Side-chain substitutions in a nanobody directed at ClpS

The site on the ATP-dependent Clp protease adaptor ClpS from Actinomycetota posed a problem of mixed chemistry. Its largely helical surface placed methionine, valine, leucine and phenylalanine among threonines and charged residues, so a binder had to cover nonpolar groups while accommodating their polar neighbours. Every structure and binding outcome described here was computed rather than measured.

Target sequence: MAATKRGPARESAPATQRKNRTEPPYNVLLHNDWSNSMTRVVLVLRRVVPGMTFARATGIMLEAHTRGKSVVKSCHRELAELYEERLEAEGLTASVERA

Starting nanobody sequence: QVQLQESGGGLVQAGGSLRLSCAASGRLFSQAVMGWYRQAPGKEREFVATIDSDGRTSYADSVKGRFTISRDNAKNTVYLQMNSLKPEDTAVYYCAAVNWEYSSSGRYTDGATHYWGQGTQVTVSS

Computed backbone of the complex, before any changes:
């Protein structure tokens, strides 16, 4: 099974997927913005992201506040886009990028 | 005012272990959310581990099973036990604390204060 690392043949495997393997991951990013309180950021992270602990949400808020951005979660593209949408629906500034 | 001082960094061979300590001076340590972060040369600072005042923890996927965060509230100290170290763990490790304000009604306020330590270098040689 160690076989498969297909780097170079990407052009020939277009639409097919992807499937769903769990790679490559995408990062959901939270960006600093000054219109949301620290408390609201933490509450939104915990509501939107399953399994988000208070301690982790506090850390994400701290990194975004002090360093401009923080990785909220790494996951496959469609789920990352869903988290981005949910975060933005709550008024946070979010984006998705390839990990 | 809270000050954070990391110690315990150093040079270690791959597969080895180190224990980092972060001593907090001042008040409110027992209520703070504490964490460890690291920054490798040329990379962004990244999350490693957090622990809340009740002892609940979270870890970055890259360190799960190898690193353990703990706290000793009697000593106002948080620890990071790092086992099975790899060269990619080489970084400056920073301690951080967030003290949340608590309103008279028992709800969080919009205020929190945060503190960073100065960092301690960990170098893992192959």
């Amino acid at each position: 099974m160690a076989a498969t690392k297909r780097g170079p043949a990407r052009e020939s495997a277009p639409a097919t997927q992807r499937k769903n393997r769990t790679e490559p991951p995408y990062n959901v990013l939270l960006h600093n913005d000054w219109s949301n309180s620290m408390t609201r950021v933490v509450l939104v992270l915990r509501r939107v992201v399953p399994g988000m602990t208070f301690a982790r949400a506090t850390g994400i808020m701290l990194e975004a506040h002090t360093r401009g951005k923080s990785v909220v979660k790494s996951c496959h593209r469609e789920l990352a886009e869903l988290y981005e949408e949910r975060l933005e629906a709550e008024g946070l500034t979010a984006s998705v990028e390839r990990a | 005012q809270v000050q954070l001082q990391e110690s315990g960094g150093g040079l270690v061979q791959a597969g080895g272990s180190l224990r980092l300590s972060c001593a907090a001076s001042g008040r409110l340590f027992s209520q703070a959310v504490m964490g460890w972060y690291r920054q490798a040369p040329g990379k962004e600072r990244e999350f490693v581990a957090t622990i809340d005042s009740d002892g609940r923890t979270s870890y970055a996927d890259s360190v799960k099973g190898r690193f353990t965060i703990s706290r000793d509230n009697a000593k106002n100290t948080v620890y990071l036990q790092m086992n099975s170290l790899k060269p990619e763990d080489t970084a400056v490790y920073y301690c951080a604390a967030v003290n949340w304000e608590y309103s008279s009604s028992g709800r969080y306020t919009d205020g929190a204060t945060h503190y960073w330590g100065q960092g301690t270098q960990v170098t893992v040689s192959s």

Numbering ran sequentially along each chain, not by an antibody scheme. In the starting model, W100 of binder CDR3 lay against target M38, T39, V42, F54, T58 and M61. CDR1 and CDR2 met the region around target A55, while the framework reached target L62, E63 and R67. Each variant was made from, and compared with, the best design so far, called the working design.

As for D52S in CDR2, the binder was predicted to end up binding far worse. The aspartate had only grazed target A55, and the serine variant could not be placed reliably, so the contacts did not explain the loss.

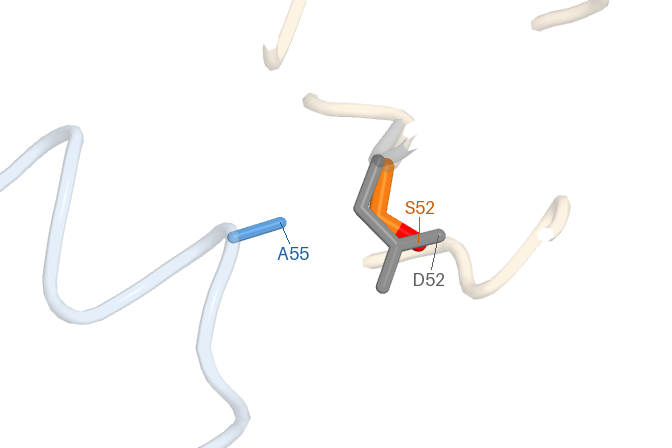
D52S overlaid on the earlier pose near target A55, with the old side chain gray, the new one orange and target residues blue. Here and below, any dashes link polar atoms that lie close in one sampled model; only those that persist from model to model count as bonds in the text.

With R56G+Y108F, affinity was expected to fall sharply. Binder R56 in CDR2 had brushed target A55, and Y108 in CDR3 had brushed target T39. No dependable complex emerged, and the effects of losing the arginine side chain and the tyrosine hydroxyl could not be separated.

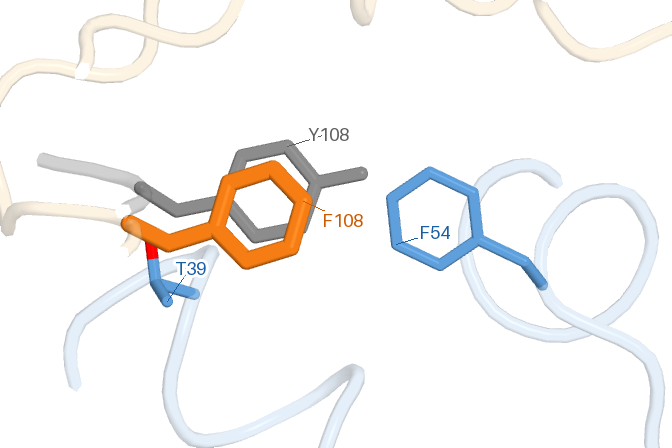
Y108F beside target T39 and F54.

Judged against the working design, the modelled hold of V98H+A112W was far looser. In CDR3, V98 had rested on target T58 and L62, with A112 just reaching target M38. Either larger side chain may have crowded the interface, although the new arrangement was uncertain.

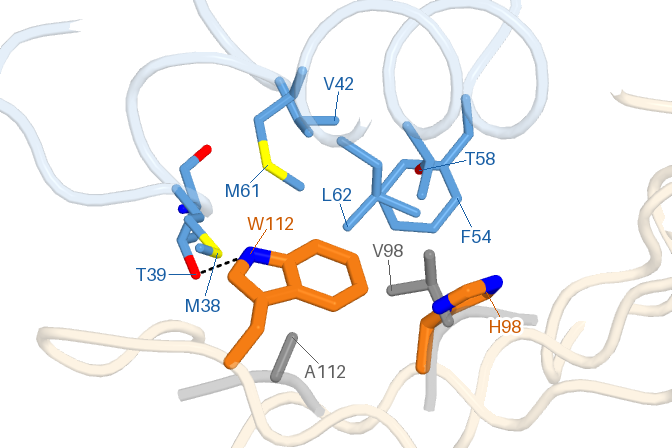
V98H+A112W with target residues including M38, T58 and L62.

Introducing T109A into CDR3 decreased predicted affinity and left the pose unsettled. T109 had formed a backbone hydrogen bond to target T39. Alanine retains the backbone groups, so the branched threonine side chain may have helped shape the loop for that bond.

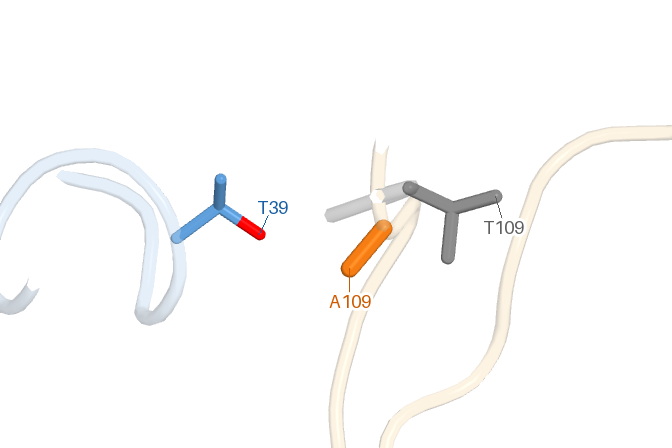
T109A beside target T39.

As for T50A+R56K+Y108N, the binder ended up with worse computed binding. T50 in CDR2 had sat against target A55, whereas binder R56 and Y108 made only marginal contact. Shortening T50 possibly removed useful packing, but no substitution was isolated and no reliable pose remained.

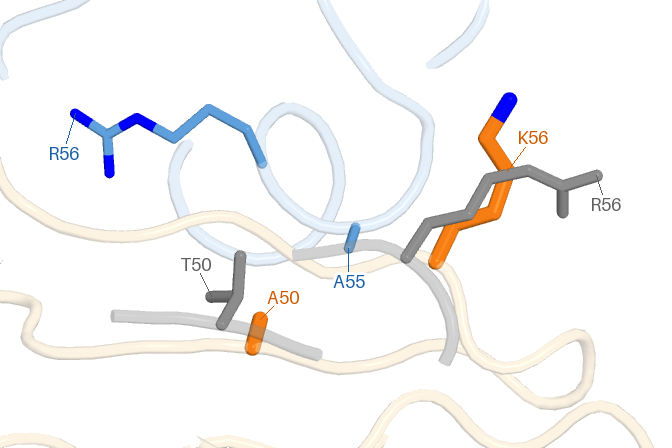
T50A+R56K near target A55 and R56.

Given T50E+S58D in CDR2, a large drop in affinity was predicted. T50 had contacted target A55, and S58 had hydrogen-bonded to target T53. Two neighbouring carboxylates may have been costly to bury, although the model was too uncertain to show this.

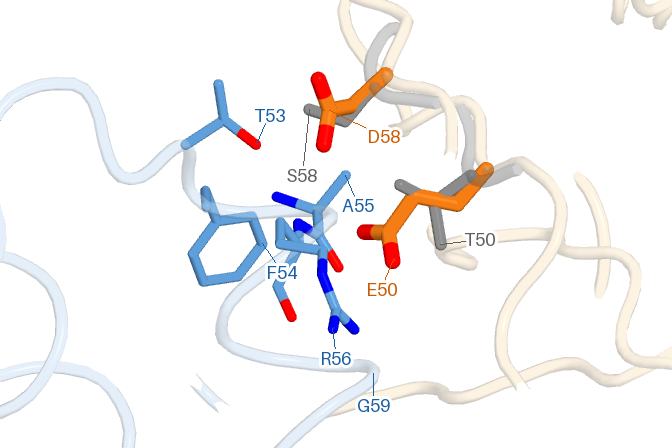
T50E+S58D overlaid on the earlier pose near target T53, A55 and R56.

Relative to the working design, V33T+Y108A had a much weaker predicted grip. V33 in CDR1 had nestled against target F54, A55 and T58, and threonine introduced a hydroxyl there. Alanine meanwhile removed the binder ring near target T39. Either change could have contributed, and the variant had no clear placement.

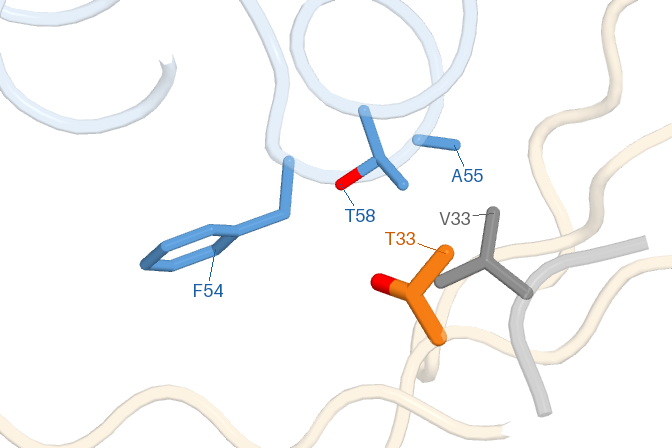
V33T with target F54, A55 and T58.

Introducing A96M at the base of CDR3 greatly decreased computed affinity. The alanine had scarcely reached target L62. No trustworthy pose was obtained with methionine, which perhaps needed more room than this position offered.

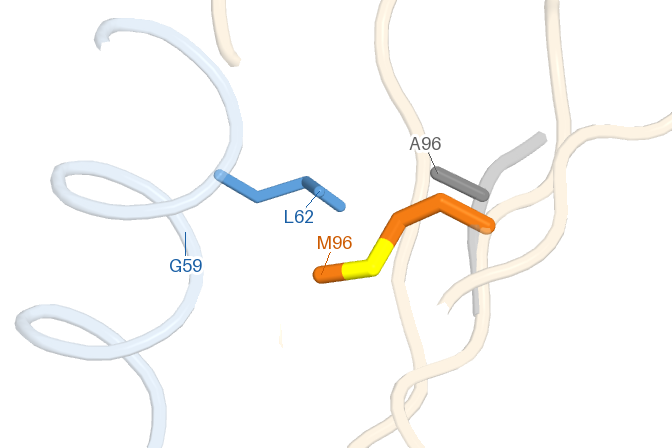
A96M near target G59 and L62.

As for H114L in CDR3, the binder was expected to bind worse. The histidine had leaned on target L62 and T66, whereas the leucine's contacts could not be established. A flat, polar ring may have suited this partly polar patch better than a branched hydrocarbon.

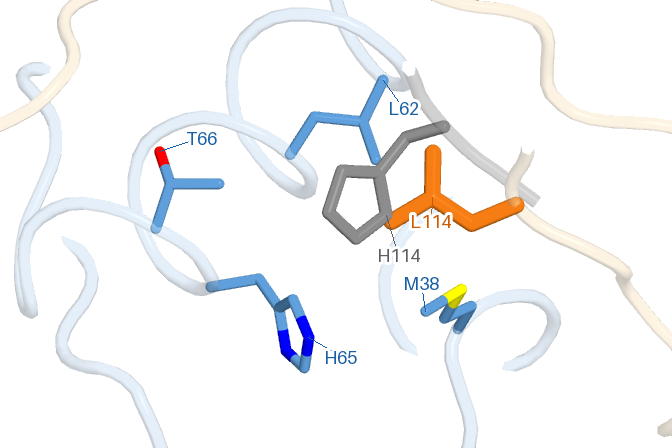
H114L with target M38, L62, H65 and T66.

With D52P, predicted affinity fell steeply. The light contact between D52 and target A55 again offered little explanation, and the new complex was poorly defined. Proline may have distorted the CDR2 backbone. The starting sequence remained the working design.

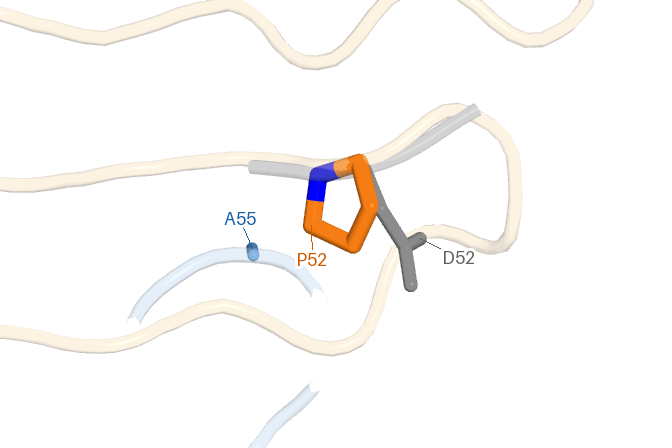
D52P overlaid on the earlier pose beside target A55.

Judged against the working design, the W100F variant's predicted hold was far firmer, and the substitution was carried forward. Phenylalanine kept the CDR3 packing against target T39, V42, F54 and T58, but gave up tryptophan's contacts with M38 and M61 and its hydrogen bond to T58. In the framework, binder Y37 gained a hydrogen bond to the target G59 backbone and packing against L62. Binder E44 met target R67, and binder R45 no longer sat near that like charge. Contacts of binder V33 with target A55 and of binder F47 with target R56 were lost. The smaller ring plausibly let the whole nanobody settle more favourably on the helices.

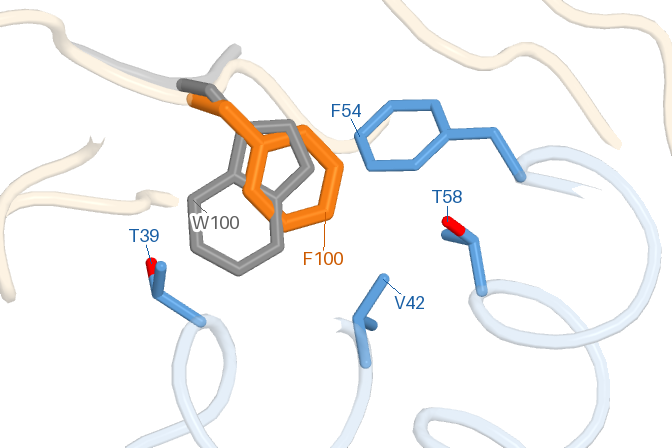
W100F with target T39, V42, F54 and T58, the old binder overlaid on the new pose.

Introducing A112Y into CDR3 sharply reduced modelled affinity and gave no credible pose. Alanine had lain at the edge of target M38 and T39. Together with the earlier variant containing A112W, this suggested too little space for an aromatic ring.

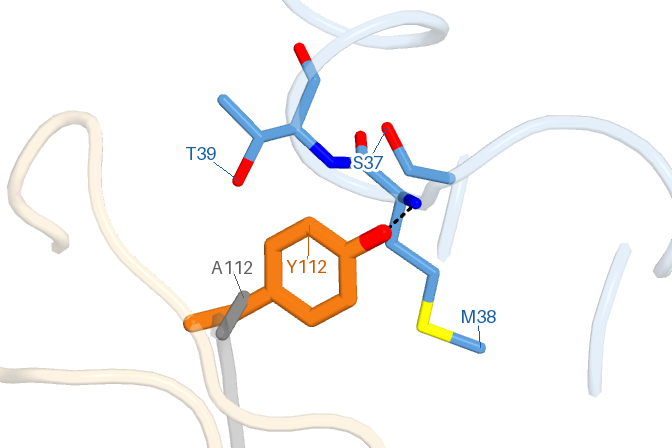
A112Y near target S37, M38 and T39.

As for D52L+S58Q+Y59W in CDR2, predicted binding ended up far worse. In the working design, D52 lay against target A55 and S58 against target A55 and R56, while Y59 had no consistent partner. Added bulk may have disturbed this close approach, but the uncertain model implicated no single residue.

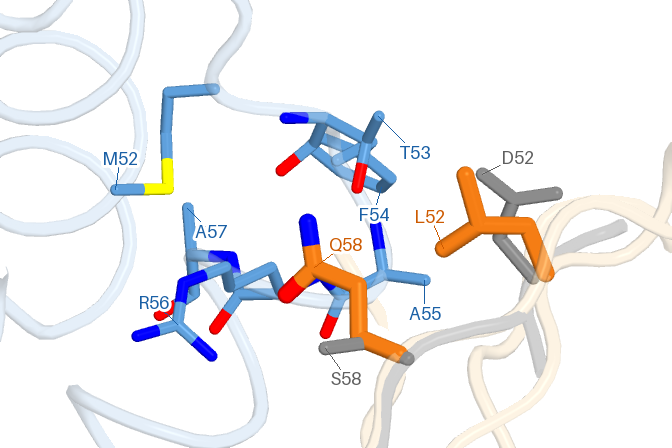
D52L+S58Q overlaid on the earlier pose along target M52 to A57.

Given D54T+F100L+Y102W, affinity was expected to decrease greatly. Neither D54 in CDR2 nor Y102 in CDR3 had steadily touched the target, whereas F100 had engaged target T39, V42, F54 and T58. Losing that ring was a plausible cause, though it was not tested alone and the pose was unresolved.

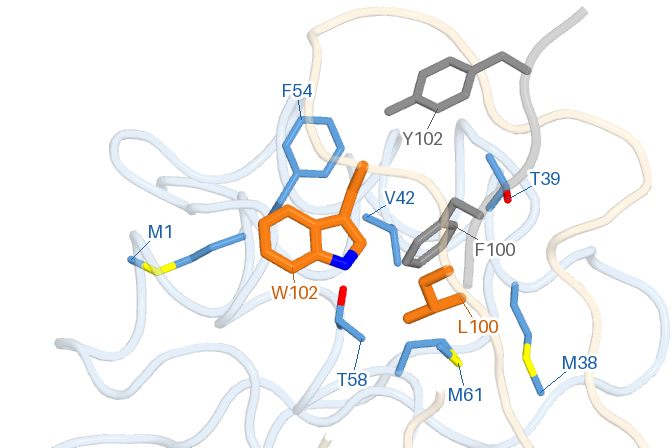
F100L+Y102W with target residues including T39, V42, F54 and T58.

Compared with the working design, D52M+Y108L held the target more firmly in the prediction, and both substitutions were adopted. Methionine in CDR2 kept contact with target A55 and added F54. Leucine in CDR3 covered target T39, L43 and F54, as tyrosine had in the working design. Binder E44 took over a salt bridge to target R67 from binder E46, which also ceased to lie near the like-charged target E63. Binder Y59 gained a backbone hydrogen bond to target R56, and A112 settled against target M38. Nonpolar packing and better charge pairing may both have helped, but neither substitution could be credited alone.

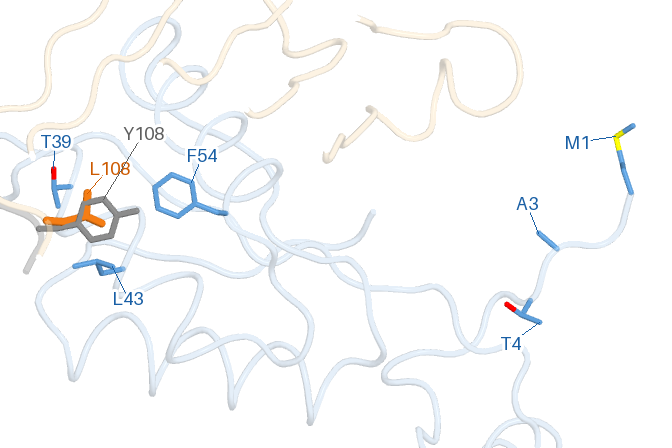
Y108L with target residues including T39, L43 and F54.

Introducing M52D+R56D+D110N increased predicted affinity, and all three were retained. The restored D52 touched target F54 and A55 just as methionine had, so that contact did not require a hydrophobic residue. Binder D56, like the arginine before it, only skimmed target A55. In CDR3, N110 kept the hydrogen bond to target S37 but lost the accompanying packing. A more negative CDR2 may have complemented nearby target R56, although the contacts themselves did not explain the gain.

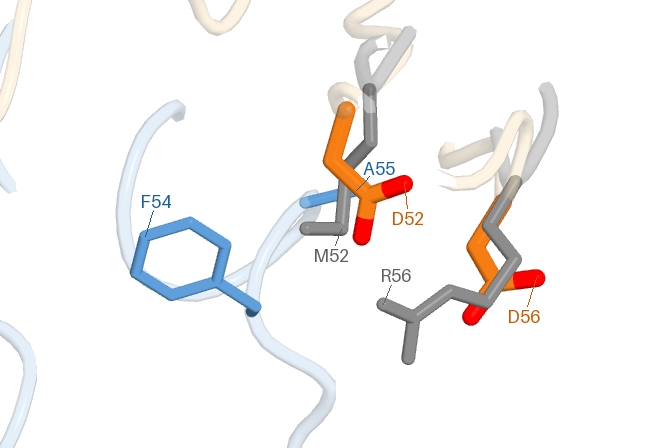
M52D+R56D near target F54 and A55.

The best design overall thus differed from the start by R56D+W100F+Y108L+D110N. It had a confidently modelled interface and was predicted to bind far better than the starting nanobody.

Final sequence: QVQLQESGGGLVQAGGSLRLSCAASGRLFSQAVMGWYRQAPGKEREFVATIDSDGDTSYADSVKGRFTISRDNAKNTVYLQMNSLKPEDTAVYYCAAVNFEYSSSGRLTNGATHYWGQGTQVTVSS

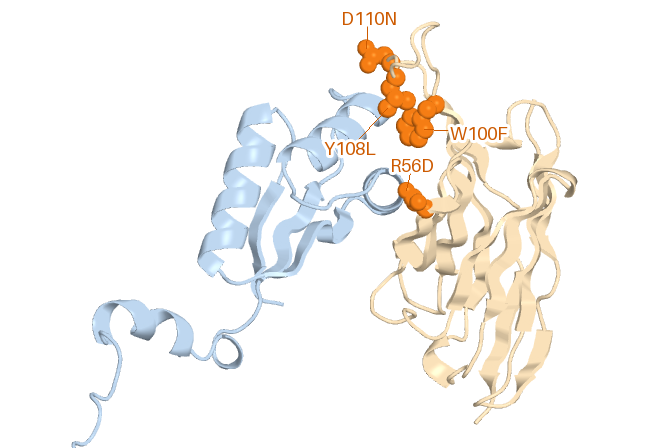
The final complex, with the target pale blue, the binder pale orange and side chains that differ from the start as orange spheres.

The predictions favoured a binder that surrounded target F54 and T58 with moderately sized nonpolar side chains: V33, V98, F100 and L108. The clearest preference was for phenylalanine over tryptophan at binder position 100, whereas L108, D56 and N110 were supported only in combinations. Around this core, hydrogen bonds joined binder Y37 and T50 to the backbones of target G59 and A55, the binder T109 backbone to target T39, and binder N110 to target S37. The rings of binder Y37, H114 and W116 covered target L62, and binder E44 lay against target R67.

The predictions also favoured keeping alanine at binder positions 96 and 112, threonine at 109 and histidine at 114. Position 52 accommodated aspartate or methionine, but serine and proline were disfavoured. Variants that placed larger or acidic residues at binder positions 50 and 58, or histidine at 98, also fared poorly, though none of those changes was tested alone. Light contact with this target was a poor guide to where the models would tolerate a substitution.